# Designing a nanobody against a BolA family regulator

Target, a BolA family transcriptional regulator from Pseudomonadota (possibly a single domain): MTTGITAEALRARLAELLAPSQLEVIDESAAHAGHAGAAPGGGTHFRVRIASPRFAGLSPVARHRLVYDSLRDFLERGLHALAIETL

Starting binder, a 116-residue nanobody: QVQLQESGGGLVQAGGSLRLSCAASGNTSGINYMGWYRQAPGKEREFVAGIMGSSTDYADSVKGRFTISRDNAKNTVYLQMNSLKPEDTAVYYCAARKKNEAKEYWGQGTQVTVSS

Modelled complex:
């Protein structure tokens, strides 16, 4: 199943809400698609690497929660995996 | 495939204390984040406290009064609630996420009522 969600959409949302100083959104869906012949369309597995001035004064769990909550509606639309790396 | 069960809610007078527990069961391997949320009648659910590894976070409204802690061997998270106020009255929900997964697991909630 594909979600139609793109790395560009995630990147745009994070740029808007968190004004990051560093941002990389990687679609890892192909790496998790299983064997040949079962490739879903993508949009299911993402990695976010992010640094933001909004993280100042926040604990690691608070930084993760801030990123996760910024993407909540995408997560509800069917993301399977979201790896968050706060820098 | 993860079930969360809250306990420890009840009726308490303002200024009192309660300790909530949330036990995770089922396929609990990989749970990284656990947290407490609450919802008062007619309001949106709000964050209360979260824990990930040794890192904790609290909503401003509960800082200094509530403490989150975790027993990883039991996959159980606790919320010690001191100096309770009537505005703390809500259903308290436990949530959990596994590392690198998007899915959030939720408990059924436990009622906390703080009388003035």
């Amino acid at each position: 199943m594909t979600t139609g969600i793109t790395a560009e959409a995630l990147r745009a949302r994070l740029a808007e809400l968190l004004a990051p100083s560093q941002l990389e959104v990687i679609d890892e869906s192909a790496a998790h698609a299983g064997h040949a012949g079962a490739a879903p369309g993508g949009g299911t597995h993402f990695r976010v690497r992010i640094a933001s001035p909004r993280f100042a004064g926040l604990s690691p769990v608070a930084r993760h929660r801030l990123v996760y909550d910024s993407l909540r509606d995408f997560l509800e639309r069917g993301l399977h995996a979201l790896a968050i790396e706060t820098l | 495939q993860v079930q969360l069960q809250e306990s420890g809610g009840g009726l308490v007078q303002a200024g009192g204390s309660l300790r909530l527990s949330c036990a995770a069961s089922g396929n609990t391997s990989g749970i990284n984040y656990m947290g407490w949320y609450r919802q008062a009648p007619g309001k949106e659910r709000e964050f209360v406290a979260g824990i990930m590894g040794s890192s904790t976070d609290y909503a401003d409204s509960v800082k200094g009064r509530f403490t989150i802690s975790r027993d990883n061997a039991k996959n159980t998270v606790y919320l010690q609630m001191n100096s309770l106020k009537p505005e703390d009255t809500a259903v308290y929900y436990c949530a959990a996420r596994k590392k690198n997964e998007a899915k959030e697991y939720w408990g059924q909630g436990t009622q906390v009522t703080v009388s003035s």

The target site combines helical residues (Pro60, Val61, Ala62, His64, Arg65, Tyr68, Asp69, Arg72 and Leu75), strand residues (Ala81, Leu82 and Ala83) and loop residues (Ser59, Leu79 and His80). The nanobody meets it mainly through two of its binding loops, CDR2 and CDR3. Residues are numbered sequentially along each chain, not by an antibody convention.

All structures and binding effects described here are computed, not measured in a laboratory. Each design makes a substitution in the binder and is compared with the baseline, the best design up to that point.

## Design 1. What does Thr56→Pro do in CDR2?

Result: Predicted binding is much weaker. The backbone of binder Thr56 forms a hydrogen bond with target Ser59, whereas the proline variant has no reliably modelled pose. Proline lacks an amide hydrogen and restricts backbone shape, and either property could upset that bond.

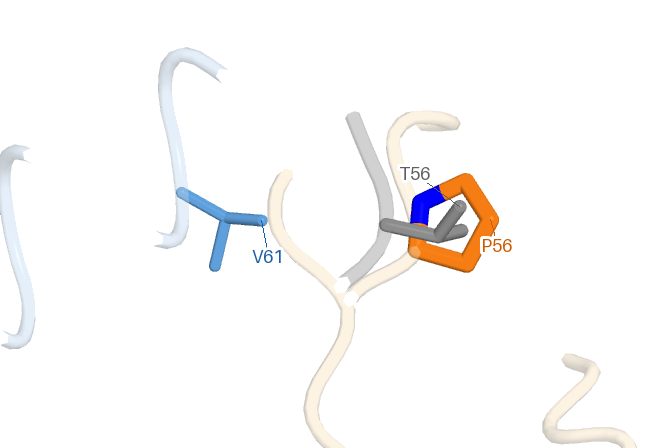
Thr56→Pro near target Val61, with the old side chain in gray, the new one in orange and target residues in blue. In every panel, a dashed line is a polar contact in that particular model; some don't hold up in repeat predictions, and the text doesn't count them.

## Design 2. How does Arg97→Leu in CDR3 affect binding?

Result: The substitution is expected to reduce affinity sharply. Binder Arg97 lies against target Tyr68, and with leucine the docking becomes uncertain. Arginine offers a long reach and a flat, charged tip that suits aromatic rings, so a shorter hydrocarbon may be a poor substitute.

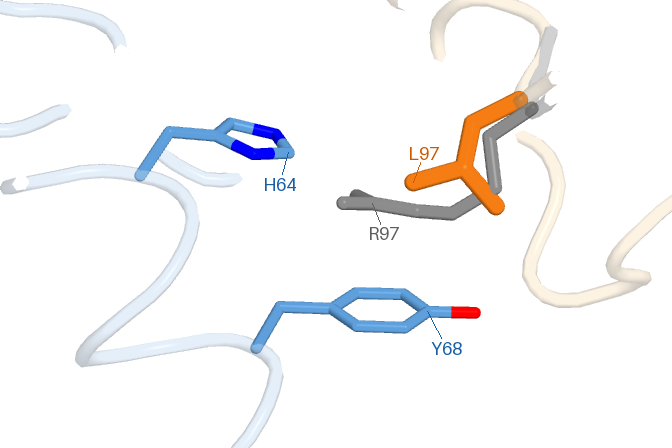
Arg97→Leu with target His64 and Tyr68.

## Design 3. What follows from Asp57→Asn in CDR2?

Result: Computed binding goes down steeply. Binder Asp57 touches target Ala62 and forms a salt bridge with target Arg65. Asparagine is nearly the same size but neutral, and it yields no dependable pose, which suggests that the negative charge matters.

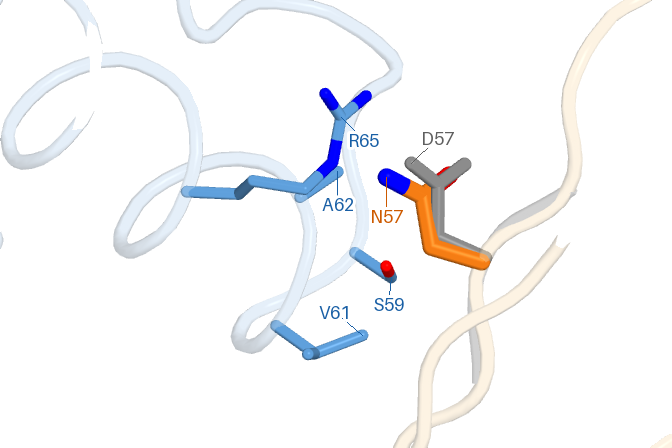
Asp57→Asn, overlaid on the baseline pose, with target Ser59, Val61, Ala62 and Arg65.

## Design 4. How does Arg97→Glu in CDR3 fare?

Result: Predicted affinity is far lower. Glutamate shortens the side chain that rests on target Tyr68 and reverses its charge, and the binder can no longer be placed with confidence. Although target Arg65 and Arg72 make the region positive, an acid apparently cannot replace arginine here.

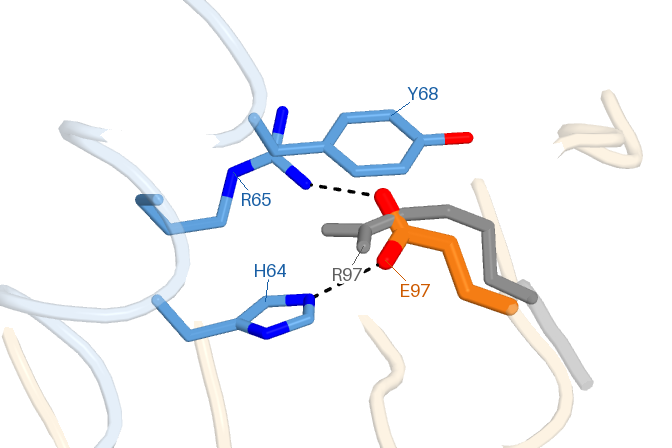
Arg97→Glu with target His64, Arg65 and Tyr68.

## Design 5. What is the effect of Glu104→Asp in CDR3?

Result: The change is predicted to destabilize the complex severely. Binder Glu104 leans on target Tyr68 and makes a salt bridge with target Arg72. Aspartate keeps the charge, yet no convincing pose emerges. Being one carbon shorter, it may not reach both partners.

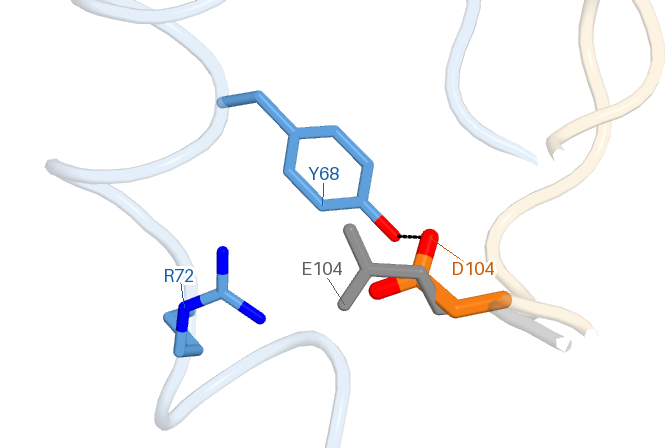
Glu104→Asp with target Tyr68 and Arg72.

## Design 6. What happens with Glu104→Val in CDR3?

Result: Predicted binding is far weaker, and the arrangement of the complex is unresolved. Valine is short, branched and uncharged. It cannot pair with target Arg72 as glutamate does, and it probably has too little reach to compensate at target Tyr68.

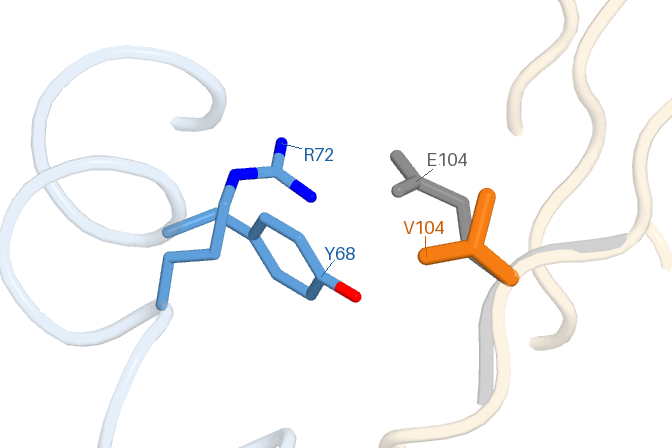
Glu104→Val, overlaid on the baseline pose, with target Tyr68 and Arg72.

## Design 7. Does Ala102→Leu in CDR3 alter binding?

Result: Computed binding goes down by a wide margin. Binder Ala102 nestles against target Leu79 and His80, and its backbone hydrogen-bonds to target Tyr68 and to the backbone of target His80. Leucine gives no trustworthy pose. Its bulk plausibly prevents the close approach that these bonds need.

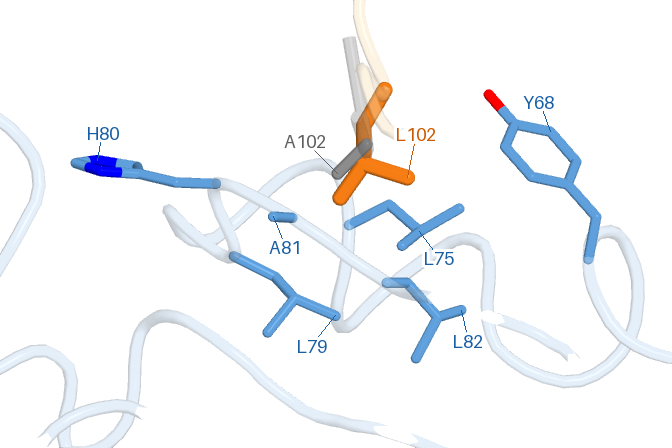
Ala102→Leu with target Tyr68, Leu75, Leu79, His80, Ala81 and Leu82.

## Design 8. What does Glu104→Arg do in CDR3?

Result: The substitution is expected to reduce affinity greatly, and the model settles on no clear pose. A positive side chain replaces the acidic partner of target Arg72, so an attraction probably becomes a repulsion.

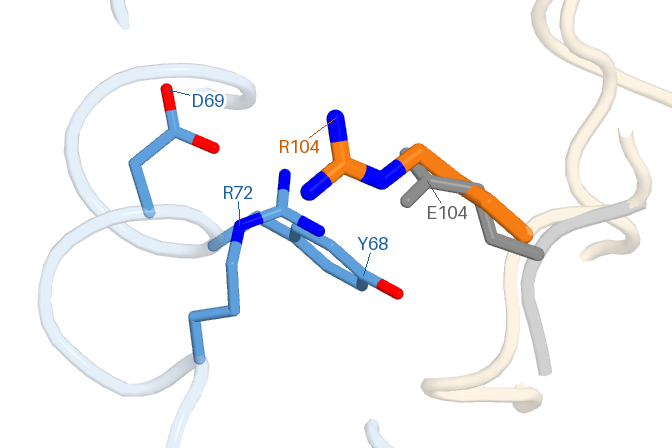
Glu104→Arg, overlaid on the baseline pose, with target Tyr68, Asp69 and Arg72.

## Design 9. How does Asp57→Gly in CDR2 fare?

Result: Predicted affinity is much lower, with no reliable placement of the binder. Glycine has no side chain to lay against target Ala62 or pair with target Arg65. Both glycine and asparagine remove the charge, making the lost salt bridge the simplest shared explanation.

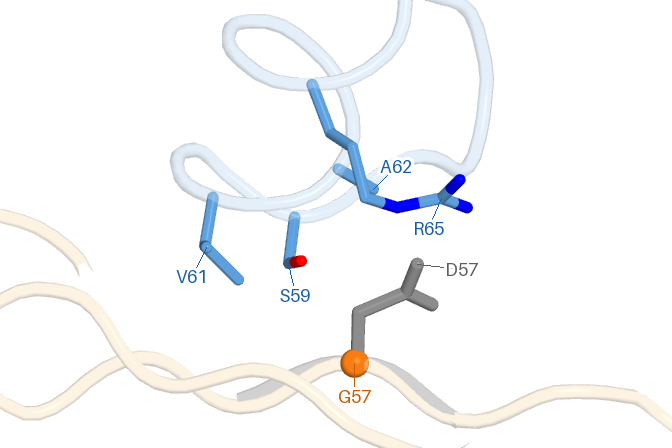
Asp57→Gly, overlaid on the baseline pose, with target Ser59, Val61, Ala62 and Arg65.

## Design 10. What follows from Asn100→Tyr in CDR3?

Result: Predicted binding is weaker. Like asparagine, tyrosine touches target Ala83 and keeps a backbone-to-backbone hydrogen bond with target Leu82, so the ring gains no new partner. Elsewhere, binder Arg97 now lies near the similarly charged target Arg72. That might contribute, but the contacts do not establish a cause.

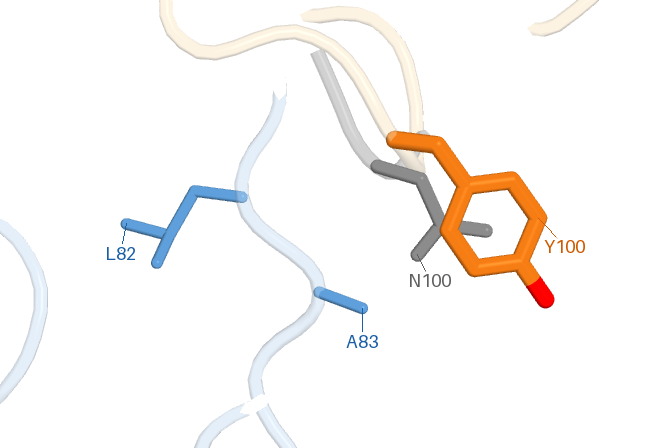
Asn100→Tyr with target Leu82 and Ala83.

## Design 11. How does Glu104→Trp in CDR3 affect binding?

Result: Tryptophan is predicted to destabilize the complex greatly, and the pose is left in doubt. Its rings could in principle lie against target Tyr68, but it cannot form the salt bridge with target Arg72 and may be too bulky for the space.

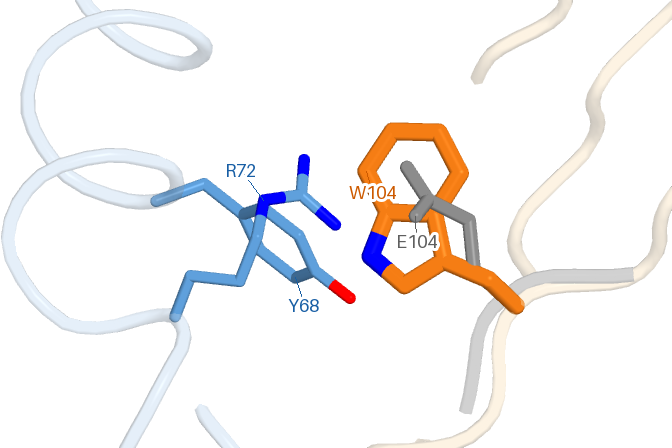
Glu104→Trp, overlaid on the baseline pose, with target Tyr68 and Arg72.

## Design 12. What happens with Arg97→Met in CDR3?

Result: Computed binding goes down sharply, with no credible docked arrangement. Methionine is long and flexible but lacks arginine's charged tip. Taken with leucine and glutamate, this suggests that the position beside target Tyr68 needs arginine's particular reach, shape or positive charge.

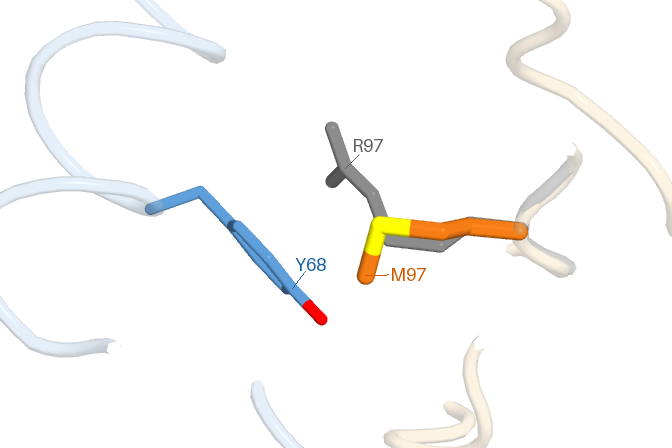
Arg97→Met, overlaid on the baseline pose, with target Tyr68.

## Design 13. What is the effect of Met52→Gln in CDR2?

Result: Predicted affinity is lower. Binder Met52 contacts both Val61 and His64 of the target, while glutamine retains only Val61. The two side chains are similar in length, so the polar amide probably suits this patch less well than methionine's nonpolar end.

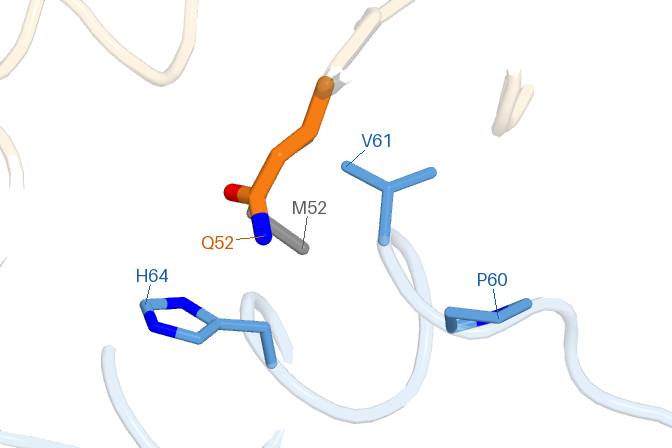
Met52→Gln with target Pro60, Val61 and His64.

## Design 14. Does Tyr33→Glu in CDR1 alter binding?

Result: Predicted binding is about the same. Glutamate rests against target Val61, as tyrosine does, so this contact does not seem to require a ring. The new acid gains no salt bridge with nearby target Arg65. The starting design remains the baseline.

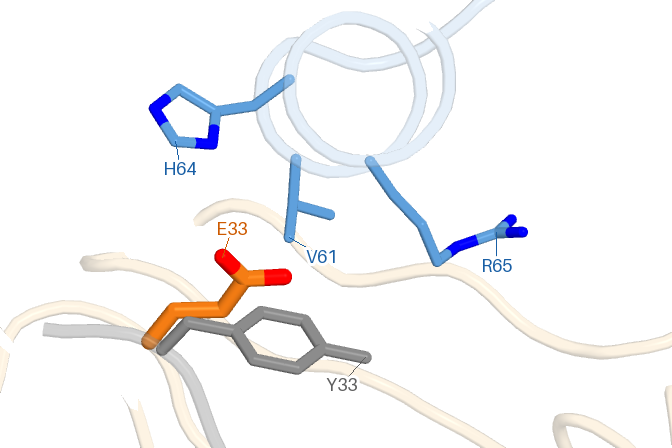
Tyr33→Glu with target Val61, His64 and Arg65.

## Design 15. How does Glu101→Met in CDR3 fare?

Result: Predicted binding is stronger. Binder Glu101 only brushes target His80, Ala81 and Leu82, whereas methionine makes real contact with His80. A flexible, nonpolar chain probably settles against the histidine ring more readily than an acid that has no salt bridge here. This design becomes the baseline, and Met101 is carried forward.

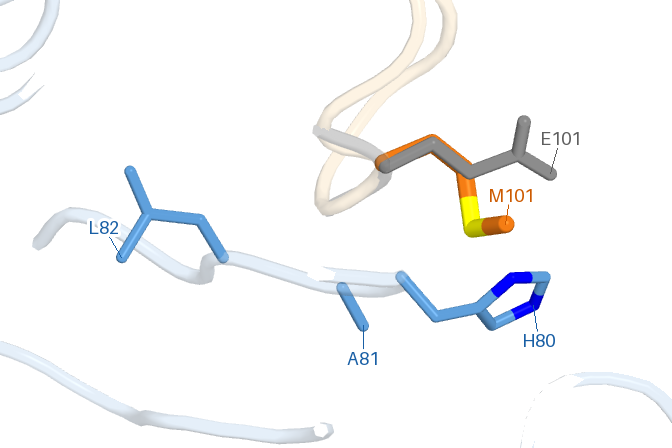
Glu101→Met with target His80, Ala81 and Leu82.

## Design 16. What does Ile51→Met do in CDR2?

Result: Computed binding is essentially unchanged. Isoleucine and methionine both merely graze target Val61, so exchanging these nonpolar side chains seems to matter little to the interface. The baseline keeps Ile51.

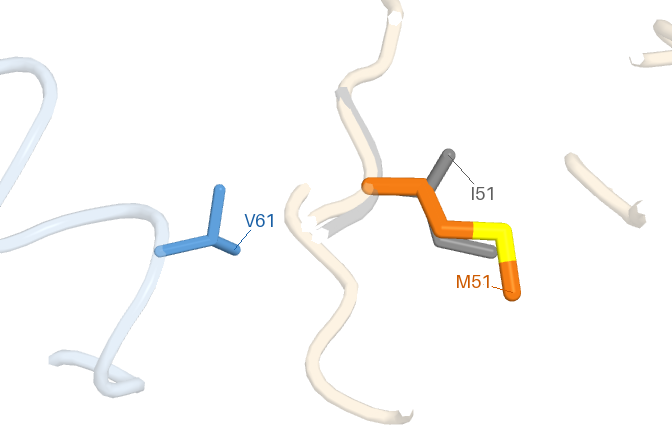
Ile51→Met with target Val61.

## Design 17. What follows from Met52→Thr in CDR2?

Result: The substitution is expected to reduce affinity drastically. Like glutamine, threonine keeps the contact with target Val61 and loses the one with target His64. It is shorter as well as more polar than methionine, which may explain the larger penalty. Both variants point to the value of reaching His64.

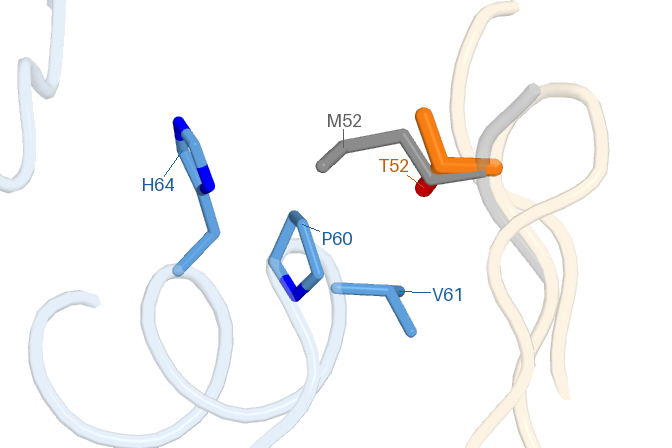
Met52→Thr with target Pro60, Val61 and His64.

## Design 18. How does Gly50→Ala in CDR2 affect binding?

Result: Alanine is predicted to stabilize the complex. Binder Gly50 makes only glancing contact with target Val61, and alanine lightly touches target Arg65 as well. The methyl group may fill a small gap or stiffen the backbone, though such faint contacts do not fully explain the gain. This design, carrying Ala50 and Met101, becomes the baseline.

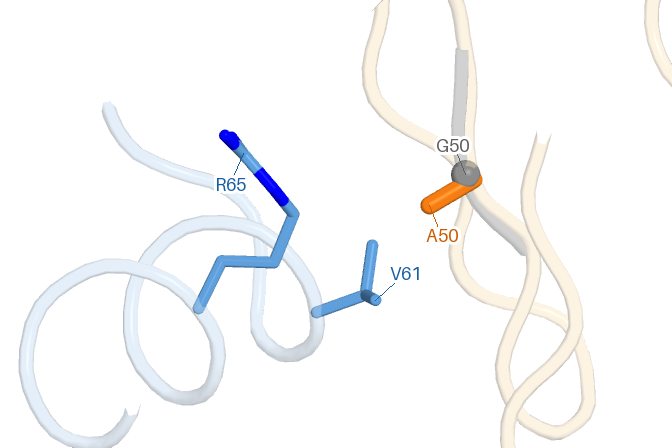
Gly50→Ala with target Val61 and Arg65.

## Design 19. What happens with Glu104→Tyr in CDR3?

Result: Predicted affinity is lower. In the current baseline, binder Glu104 contributes only its salt bridge with target Arg72, and tyrosine trades this for contact with target Tyr68. The backbone hydrogen bond to Tyr68 shifts from binder Ala102 to Met101, and binder Arg97 is no longer close to target Arg72.

Neither the new contact nor the separation of like charges appears to repay the lost salt bridge. The penalty is milder than for the other substitutions at 104, although those are made on a different baseline. Glu104 stays.

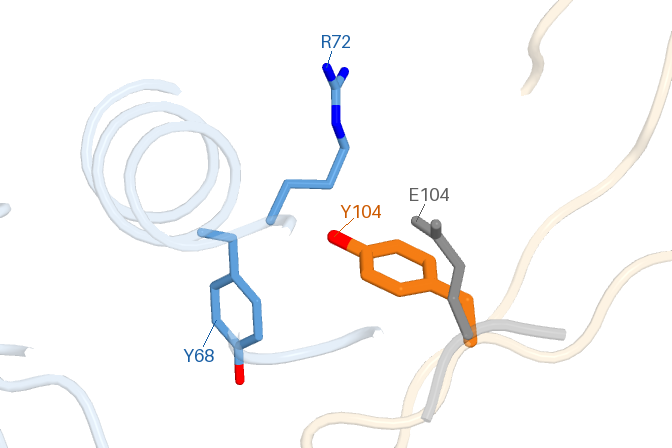
Glu104→Tyr with target Tyr68 and Arg72.

## The best design overall

Design 18, with Gly50→Ala + Glu101→Met, is the best of the series. Its predicted binding is much stronger than that of the starting nanobody, and its interface is modelled with confidence.

Final sequence: QVQLQESGGGLVQAGGSLRLSCAASGNTSGINYMGWYRQAPGKEREFVAAIMGSSTDYADSVKGRFTISRDNAKNTVYLQMNSLKPEDTAVYYCAARKKNMAKEYWGQGTQVTVSS

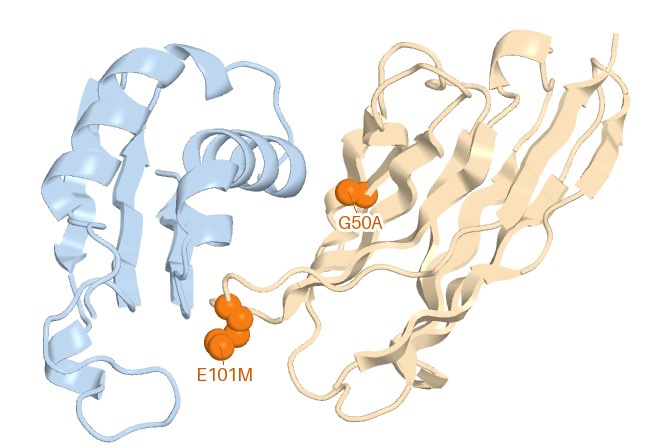
The whole final complex, with the target in pale blue, the binder in pale orange and the side chains of Ala50 and Met101 as orange spheres.

## What this target wants from a binder

The predictions favor two acids facing the target's helical arginines: binder Asp57 for target Arg65, and binder Glu104 for target Arg72. Reach appears to count along with charge, since aspartate does not stand in for glutamate at 104. They also favor binder Arg97 against target Tyr68, even though it lies near the positive target Arg72.

For packing, the predictions favor a long, nonpolar side chain at binder position 52, spanning target Val61 and His64, and methionine at 101, against target His80. Alanine is preferred to glycine at 50. Binder positions 33 and 51 each tolerate the one alternative tried. Binder Phe47 lies against target Arg65 and binder Ser55 against target Pro60 and Val61, but neither is tested.

Backbone hydrogen bonds complete the modelled interface, linking binder Thr56 to target Ser59, binder Asn100 to target Leu82, and binder Ala102 to target Tyr68 and His80. Around these bonds, the predictions argue against proline at 56 and extra bulk at 100 or 102. They also argue against polar replacements for Met52, replacing Arg97, and giving up either salt bridge.